Antibody Fv variants against a glutaredoxin-like domain (DUF836)

Target sequence: MNPGPLRLRLYGRIYCSLCTEMREQLDALSHQRGFQVDFIDIDDDDDLEDRYGELVPVLTDLHDREICHYHLDLSALDMFLSVQA

Starting Fv, with heavy (H:) and light (L:) chains each numbered sequentially: VH: EVQLQESGPSLVKPSQTLSLTCSVTGDSASRGARSWIRKFPGNKLEYMGYIRRDGITFYHPSLKSRISITRDTSKNQYYLQLNSVTTEDTATYYCARHSGSYWGQGTSVTVSS VL: DIVLTQSPATLSVTPGDSVSLSCRASQSVIDGLHWYQQKSHESPRLLIKYASTLISGIPSRFSGSGSGTDFTLSINSVETEDFGMYFCQQNFRWPVTFGGGTKLEIK

Co-folded model of the target and the binder:
């Protein structure tokens, strides 16, 4: 019995070209690299807007530890993935 | 209990400005992004635009020259203004949270001579 | 703009039937696809967000699936209160767009 794929969070907005770009890049990698991304629209939550409003898109783990922001950092992503057992 | 309620005229003449109010209870109108959506005769829905918590607005490209969404936090209200209306603007207008989690009951607006 | 095409336009069923409603996007929206129900004289009600996440309070007979361009809303054992309009909405790329709707009606 396998647990589900490793889950990541992507904080962003729908009217945000950098956010859309990172979503597409992550989607292209997700199956092969074995992860799933949960998109979170920060415009729906005042606390998230306060935290991430000037940083989006922000890719994090499930404990909201940042992997990268603005642009996908493949080295950071691969390092995070290699540490997960 | 969060409630949204649209109010405004039900009949507007062509070339006039349509002005609608969304009154918010059980939540702050300054919390989260706030939207206006309309449903045309024939069940076609259009997402007209939204206002972010910080006041920045985004409008449907087809409406950009004649739409304004604003907010008054002291009254816990936000507003739609649509200039230069035509009969094509006849619709039921809804206010909603951007997330889609809460919608008003809708207000029917007819644009007719 | 991303065009969402819903099919069928009308689906006539008997309570107890299981049904699937289709939404097809003109370009990939990844999982940025939501489902709404709208009954006569009511406001739209959000059922499913991000393709498959059931909204709290929505009966478990509703489920969503799909990714990219092809999405399905499934209703397992339709109940009488389920009749009405169903709309898909993409919330991936501005402007936000809706499908034309599927009417679920009693046979």
């Amino acid at each position: 019995m396998n647990p589900g794929p490793l889950r990541l969070r992507l904080y962003g907005r729908i009217y945000c070209s950098l956010c859309t770009e990172m979503r597409e890049q992550l989607d292209a990698l997700s199956h092969q690299r074995g992860f799933q991304v949960d998109f979170i629209d920060i415009d729906d939550d005042d606390d998230l807007e306060d935290r991430y409003g000037e940083l989006v898109p922000v890719l994090t783990d499930l404990h909201d530890r940042e992997i990268c922001h603005y642009h996908l950092d493949l080295s950071a992503l691969d390092m995070f993935l290699s540490v997960q057992a | 209990e969060v409630q949204l309620q649209e109010s405004g005229p039900s009949l507007v003449k062509p070339s006039q400005t349509l002005s609608l109010t969304c009154s918010v209870t059980g939540d702050s109108a300054s919390r989260g992004a706030r939207s206006w959506i309309r449903k045309f005769p024939g069940n076609k829905l259009e997402y007209m635009g939204y206002i972010r918590r910080d006041g920045i607005t985004f409008y449907h490209p087809s409406l950009k020259s004649r739409i304004s969404i604003t907010r008054d936090t002291s009254k816990n209200q936000y507003y739609l203004q649509l200039n230069s209306v035509t009969t094509e603007d006849t619709a039921t207008y809804y206010c909603a949270r951007h997330s889609g989690s809460y919608w008003g009951q809708g207000t029917s607006v007819t644009v007719s001579s | 703009d991303i065009v969402l095409t819903q099919s069928p336009a009308t689906l006539s069923v008997t309570p107890g039937d299981s049904v699937s409603l289709s939404c097809r996007a003109s370009q990939s929206v990844i999982d940025g696809l939501h489902w709404y129900q709208q009954k006569s004289h009511e406001s739209p009600r959000l059922l499913i967000k991000y393709a498959s996440t059931l909204i709290s309070g929505i009966p478990s007979r509703f489920s969503g699936s799909g990714s990219g361009t092809d999405f399905t809303l499934s209703i397992n054992s339709v109940e009488t209160e389920d009749f009405g309009m169903y709309f898909c909405q993409q919330n991936f790329r501005w402007p936000v767009t809706f499908g034309g709707g599927t009417k679920l009606e009693i046979k």

All structures and binding outcomes here were predicted by a model, and none was measured in an assay.

Against the target, the H:Phe58Tyr variant was predicted to perform better than the starting sequence. This CDR-H2 ring lay against Tyr15, in a target loop, both before and after the substitution. Tyrosine keeps the aromatic surface and adds a hydroxyl, but no new hydrogen bond appeared, and H:His98 lost its contact with target Ile14, so the contacts did not explain the gain. The variant became the parent sequence.

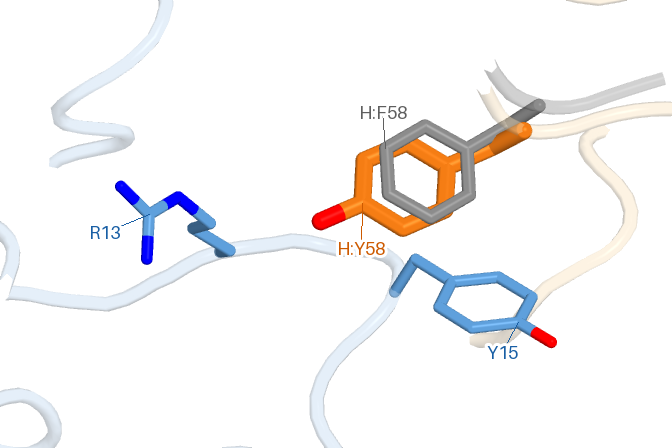
H:Phe58Tyr beside target Arg13 and Tyr15, with the old side chain in gray, the new one in orange and target residues in blue. Only one of the repeated predictions is pictured each time, with dashes for its possible hydrogen bonds; the description keeps to bonds found in a majority of the models.

With L:Arg93Lys in place, the binder was predicted to match the parent sequence. The CDR-L3 arginine had formed a salt bridge with Glu24 on a target helix, whereas the shorter lysine only grazed target Ile14, Thr20 and Glu24. Either the bridge contributed little or a nearby positive charge was enough. The substitution was not kept.

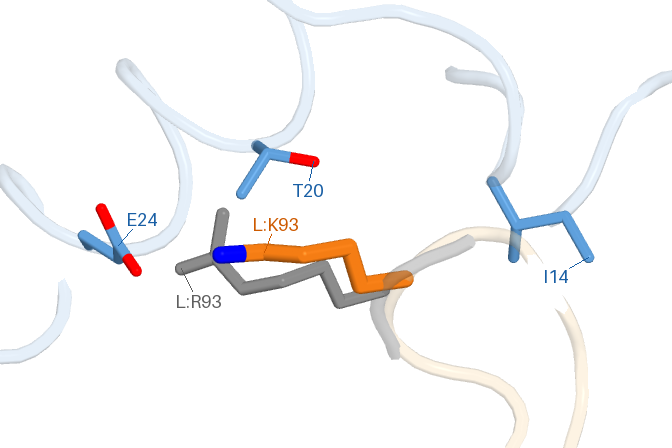
L:Arg93Lys with target Ile14, Thr20 and Glu24.

For H:Arg31Lys, in CDR-H1, the computed result was parity with the parent sequence. Arginine had rested against target Asp46 and paired with its charge, while lysine hardly reached it. Target Asp46 also had partners in H:Gly32 and H:Arg53, which may have made this contact dispensable. The parent sequence stayed as it was.

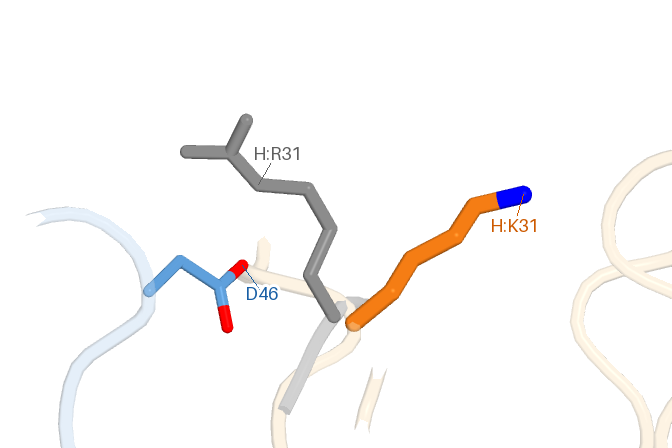
H:Arg31Lys with target Asp46.

The binder was next changed by H:Tyr58Trp and L:Phe92Leu together, and predicted binding was impaired. Tryptophan still met target Tyr15. In CDR-L3, phenylalanine had covered Thr20, Arg23 and Glu24 on the target helix, but leucine reached only Arg23. Elsewhere, H:Tyr50 lost its packing with target Asp43 and H:Arg52 its salt bridge with target Glu49, although H:Arg53 and H:His98 gained contacts. The loss could not be assigned to either substitution, and both were dropped.

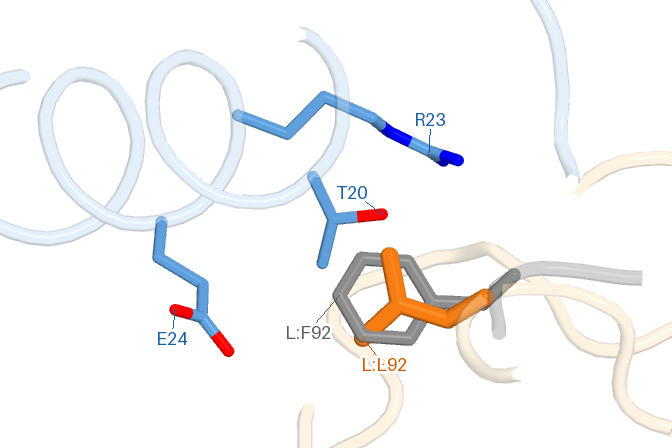
L:Phe92Leu with target Thr20, Arg23 and Glu24.

The L:Phe92Asp variant was predicted to perform far worse than the parent sequence. Aspartate made a salt bridge with target Arg23 but gave up the ring's broad contact with the helix. New contacts from H:His98 and the L:Trp94 backbone to target Ile14 did not compensate. A carboxylate here probably paid for shedding water and for lying near target Glu24 and the binder's own L:Asp31. It was discarded.

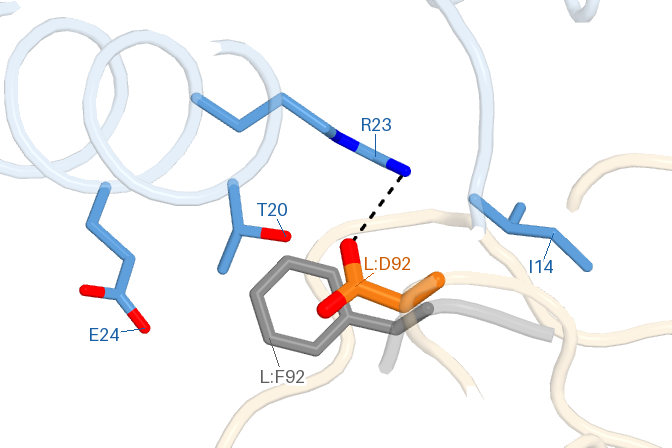
L:Phe92Asp with target Ile14, Thr20, Arg23 and Glu24.

With L:Phe92Glu in place, the modelled binder also fell far short of the parent sequence. The longer acid both lay along target Arg23 and formed a salt bridge with it, yet it too left Thr20 and Glu24 uncovered. Since extra reach did not help, the negative charge itself seemed the likelier problem. This variant was also set aside.

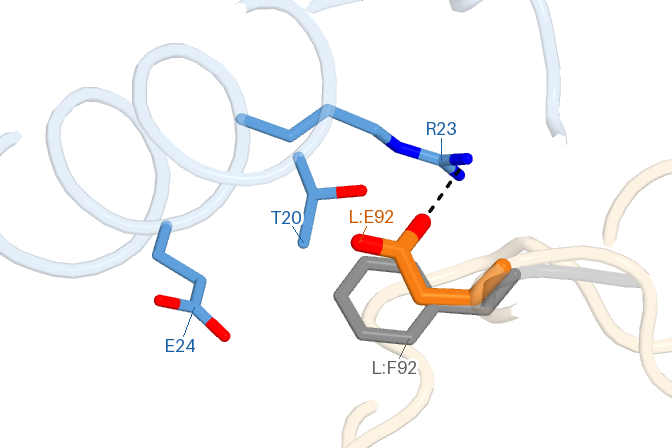
L:Phe92Glu with target Thr20, Arg23 and Glu24.

For H:Arg52Lys combined with L:Phe92Trp, the prediction was a large loss relative to the parent sequence. In CDR-H2, arginine had touched target Arg13 and Asp43 and bridged to Glu49. Lysine bridged to Asp43 instead and remained near the like charge of Arg13. The tryptophan contacted only target Arg23, adding a backbone hydrogen bond, and L:Asp31 lost its salt bridge with that residue. The bulkier ring may have disturbed that pairing, but either substitution could have caused the loss, and neither was kept.

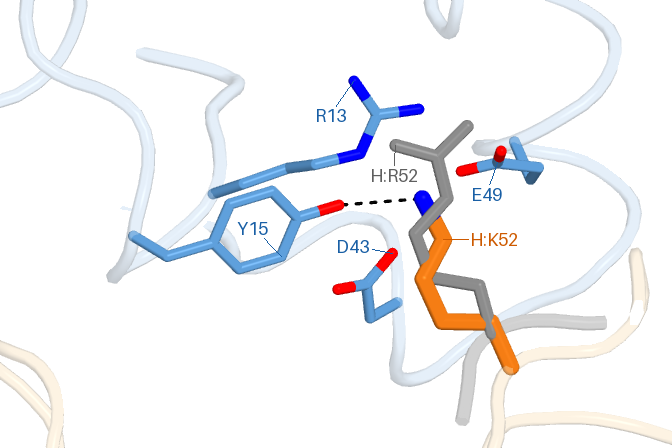
H:Arg52Lys with target Arg13, Tyr15, Asp43 and Glu49.

The binder was changed by L:Asp31Ser, and computed binding weakened. The CDR-L1 aspartate had formed a salt bridge with target Arg23, whereas the neutral serine found no stable partner. H:His98 also lost contact with target Asp43, while H:Arg53 gained contacts with target Asp46 and Glu49. The result suggested that position 31, unlike position 92, was a useful place for an acid facing target Arg23. Aspartate was retained.

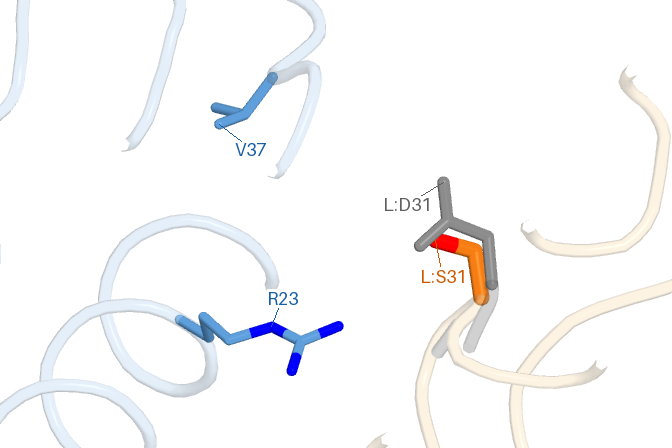
L:Asp31Ser with target Arg23 and Val37.

Against the target, the variant carrying L:Asp31Glu and L:Gly32Pro was predicted to perform far worse than the parent sequence. Glutamate kept the charge but lost the bridge to target Arg23 and lay against target Asp38, a like charge. Proline only brushed target Arg23 and Phe39, much as glycine had brushed Arg23. L:Ile30 lost contact with target Arg23 and H:Arg52 its bridge to target Glu49, despite new hydrogen bonds from L:Asn91 and L:Phe92. Charge repulsion and a proline-constrained CDR-L1 were both plausible causes, and the pair was dropped.

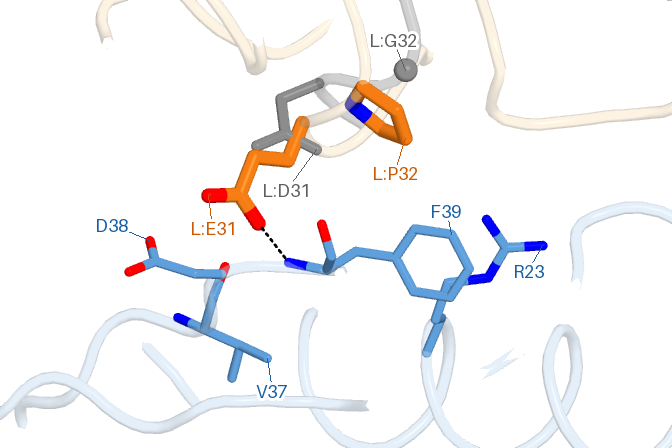
L:Asp31Glu and L:Gly32Pro with target Arg23, Val37, Asp38 and Phe39.

With L:Phe92Met in place, the binder was expected to match the parent sequence. Methionine lay against target Arg23 without reaching Thr20 or Glu24, and H:His98 regained contact with target Ile14. Losing that part of the helix surface was therefore not enough to explain the earlier results at this position. A flexible nonpolar chain could apparently stand in for the ring where an acid could not. Phenylalanine stayed.

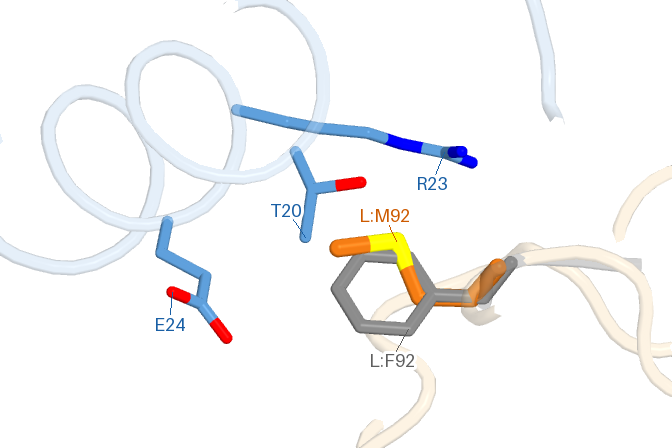
L:Phe92Met with target Thr20, Arg23 and Glu24.

For H:Ser101Asp combined with L:Gly32Ser, the predicted result was a gain over the parent sequence. Position 101 in CDR-H3 made no lasting target contact as either residue. In CDR-L1, serine donated or accepted a hydrogen bond with target Arg23, which glycine had only grazed, and H:His98 again met target Ile14. A small hydroxyl beside L:Asp31 was a plausible way to hold the arginine more firmly, but neither substitution was tested alone, so an indirect effect of H:Asp101 remained possible. Both entered the parent sequence.

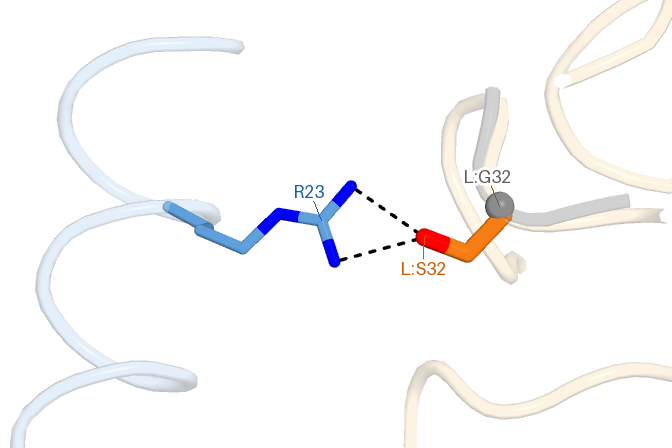
L:Gly32Ser with target Arg23.

The binder was then changed by L:Asn91Leu, with no net effect on predicted binding. Both CDR-L3 side chains contacted target Ile14, a natural partner for leucine. L:Val96 gained contact with that isoleucine, but H:Tyr50 lost it, H:Arg52 lost its packing with target Arg13, and H:Arg53 lost its bridge to target Glu49. These shifts may have offset each other, and asparagine was retained.

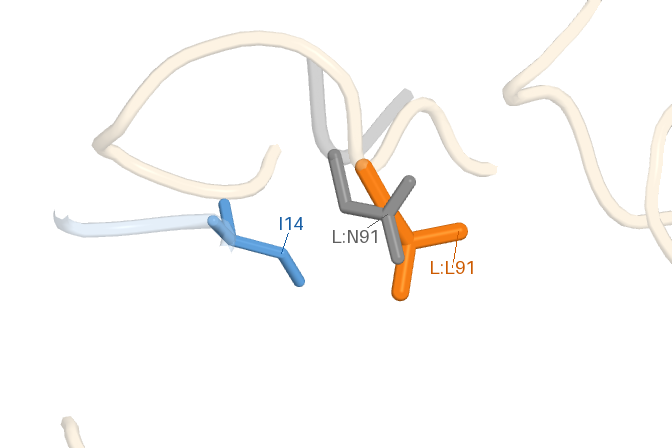
L:Asn91Leu with target Ile14.

The H:Gly32Ile variant was predicted to perform on par with the parent sequence. The CDR-H1 glycine had hydrogen-bonded to target Asp46 through its backbone. Isoleucine lost that bond and only skimmed target Asp43, Asp44 and Asp46, an acidic surface with little to offer a hydrocarbon side chain. The position seemed tolerant, but the substitution was not carried forward.

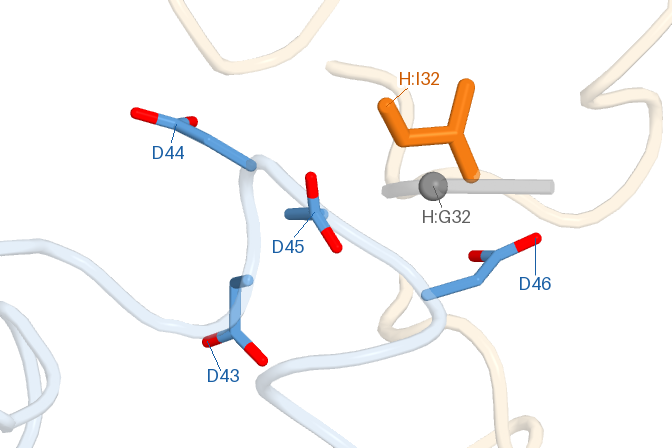
H:Gly32Ile with target Asp43, Asp44, Asp45 and Asp46.

With H:Arg31Gly in place, the modelled binder again matched the parent sequence. Removing the side chain reduced the packing against target Asp46 to a marginal touch. Together with the lysine variant, this suggested that neither length nor positive charge mattered much here. Arginine was left in place.

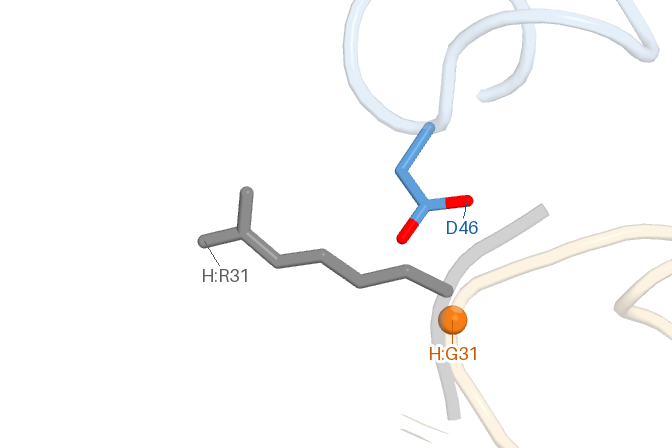
H:Arg31Gly with target Asp46.

For H:Arg53Trp, the computed result was parity with the parent sequence. The CDR-H2 arginine had formed salt bridges with Asp46, Glu49 and Asp50 on the target's acidic helix, and tryptophan lay across the same residues without any charge pairing. Exposed salt bridges often yield little once the cost of displacing water is paid, so the broad ring may have supplied an equivalent contact. The substitution was not adopted.

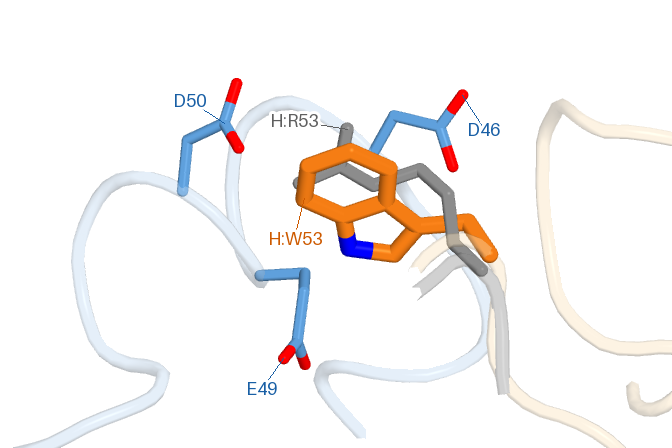
H:Arg53Trp with target Asp46, Glu49 and Asp50.

The best design overall carried H:Phe58Tyr, H:Ser101Asp and L:Gly32Ser. It was predicted to bind far better than the starting Fv, with a confidently modelled interface.

Final sequence: VH: EVQLQESGPSLVKPSQTLSLTCSVTGDSASRGARSWIRKFPGNKLEYMGYIRRDGITYYHPSLKSRISITRDTSKNQYYLQLNSVTTEDTATYYCARHSGDYWGQGTSVTVSS VL: DIVLTQSPATLSVTPGDSVSLSCRASQSVIDSLHWYQQKSHESPRLLIKYASTLISGIPSRFSGSGSGTDFTLSINSVETEDFGMYFCQQNFRWPVTFGGGTKLEIK

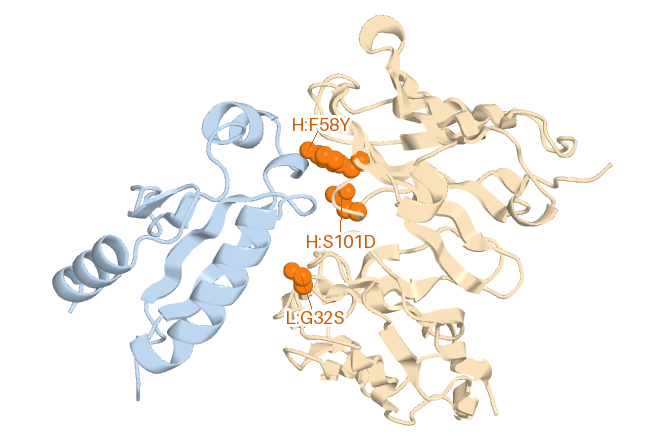
The final complex, with the target in pale blue, the binder in pale orange and side chains that differ from the start as orange spheres.

The predictions pointed most clearly to the light-chain residues around target Arg23. They favored aspartate at L:31 for the salt bridge and an uncharged, hydrophobic side chain at L:92, either phenylalanine or methionine. Serine at L:32 was favored in combination with H:Asp101. At the target's Ile14 and Tyr15 loop, they favored tyrosine over phenylalanine at H:58 and accepted asparagine or leucine at L:91.

Along the target's acidic stretch, the final model relied on H:Tyr50, H:Arg52, H:Arg53, H:His98 and H:Ser99. Of these, H:53 accepted tryptophan, H:52 was changed only within a losing pair, and the rest went untested, as did L:Ile30, L:Tyr50 and L:Trp94. The substitutions tried at H:31, H:32 and L:93 made little predicted difference. The predictions argued against an acid at L:92 and against removing the acid at L:31. They also disfavored the pairs H:Trp58 with L:Leu92, H:Lys52 with L:Trp92, and L:Glu31 with L:Pro32. Overall, they favored a well-placed polar partner and nonpolar cover for target Arg23 over simply adding salt bridges.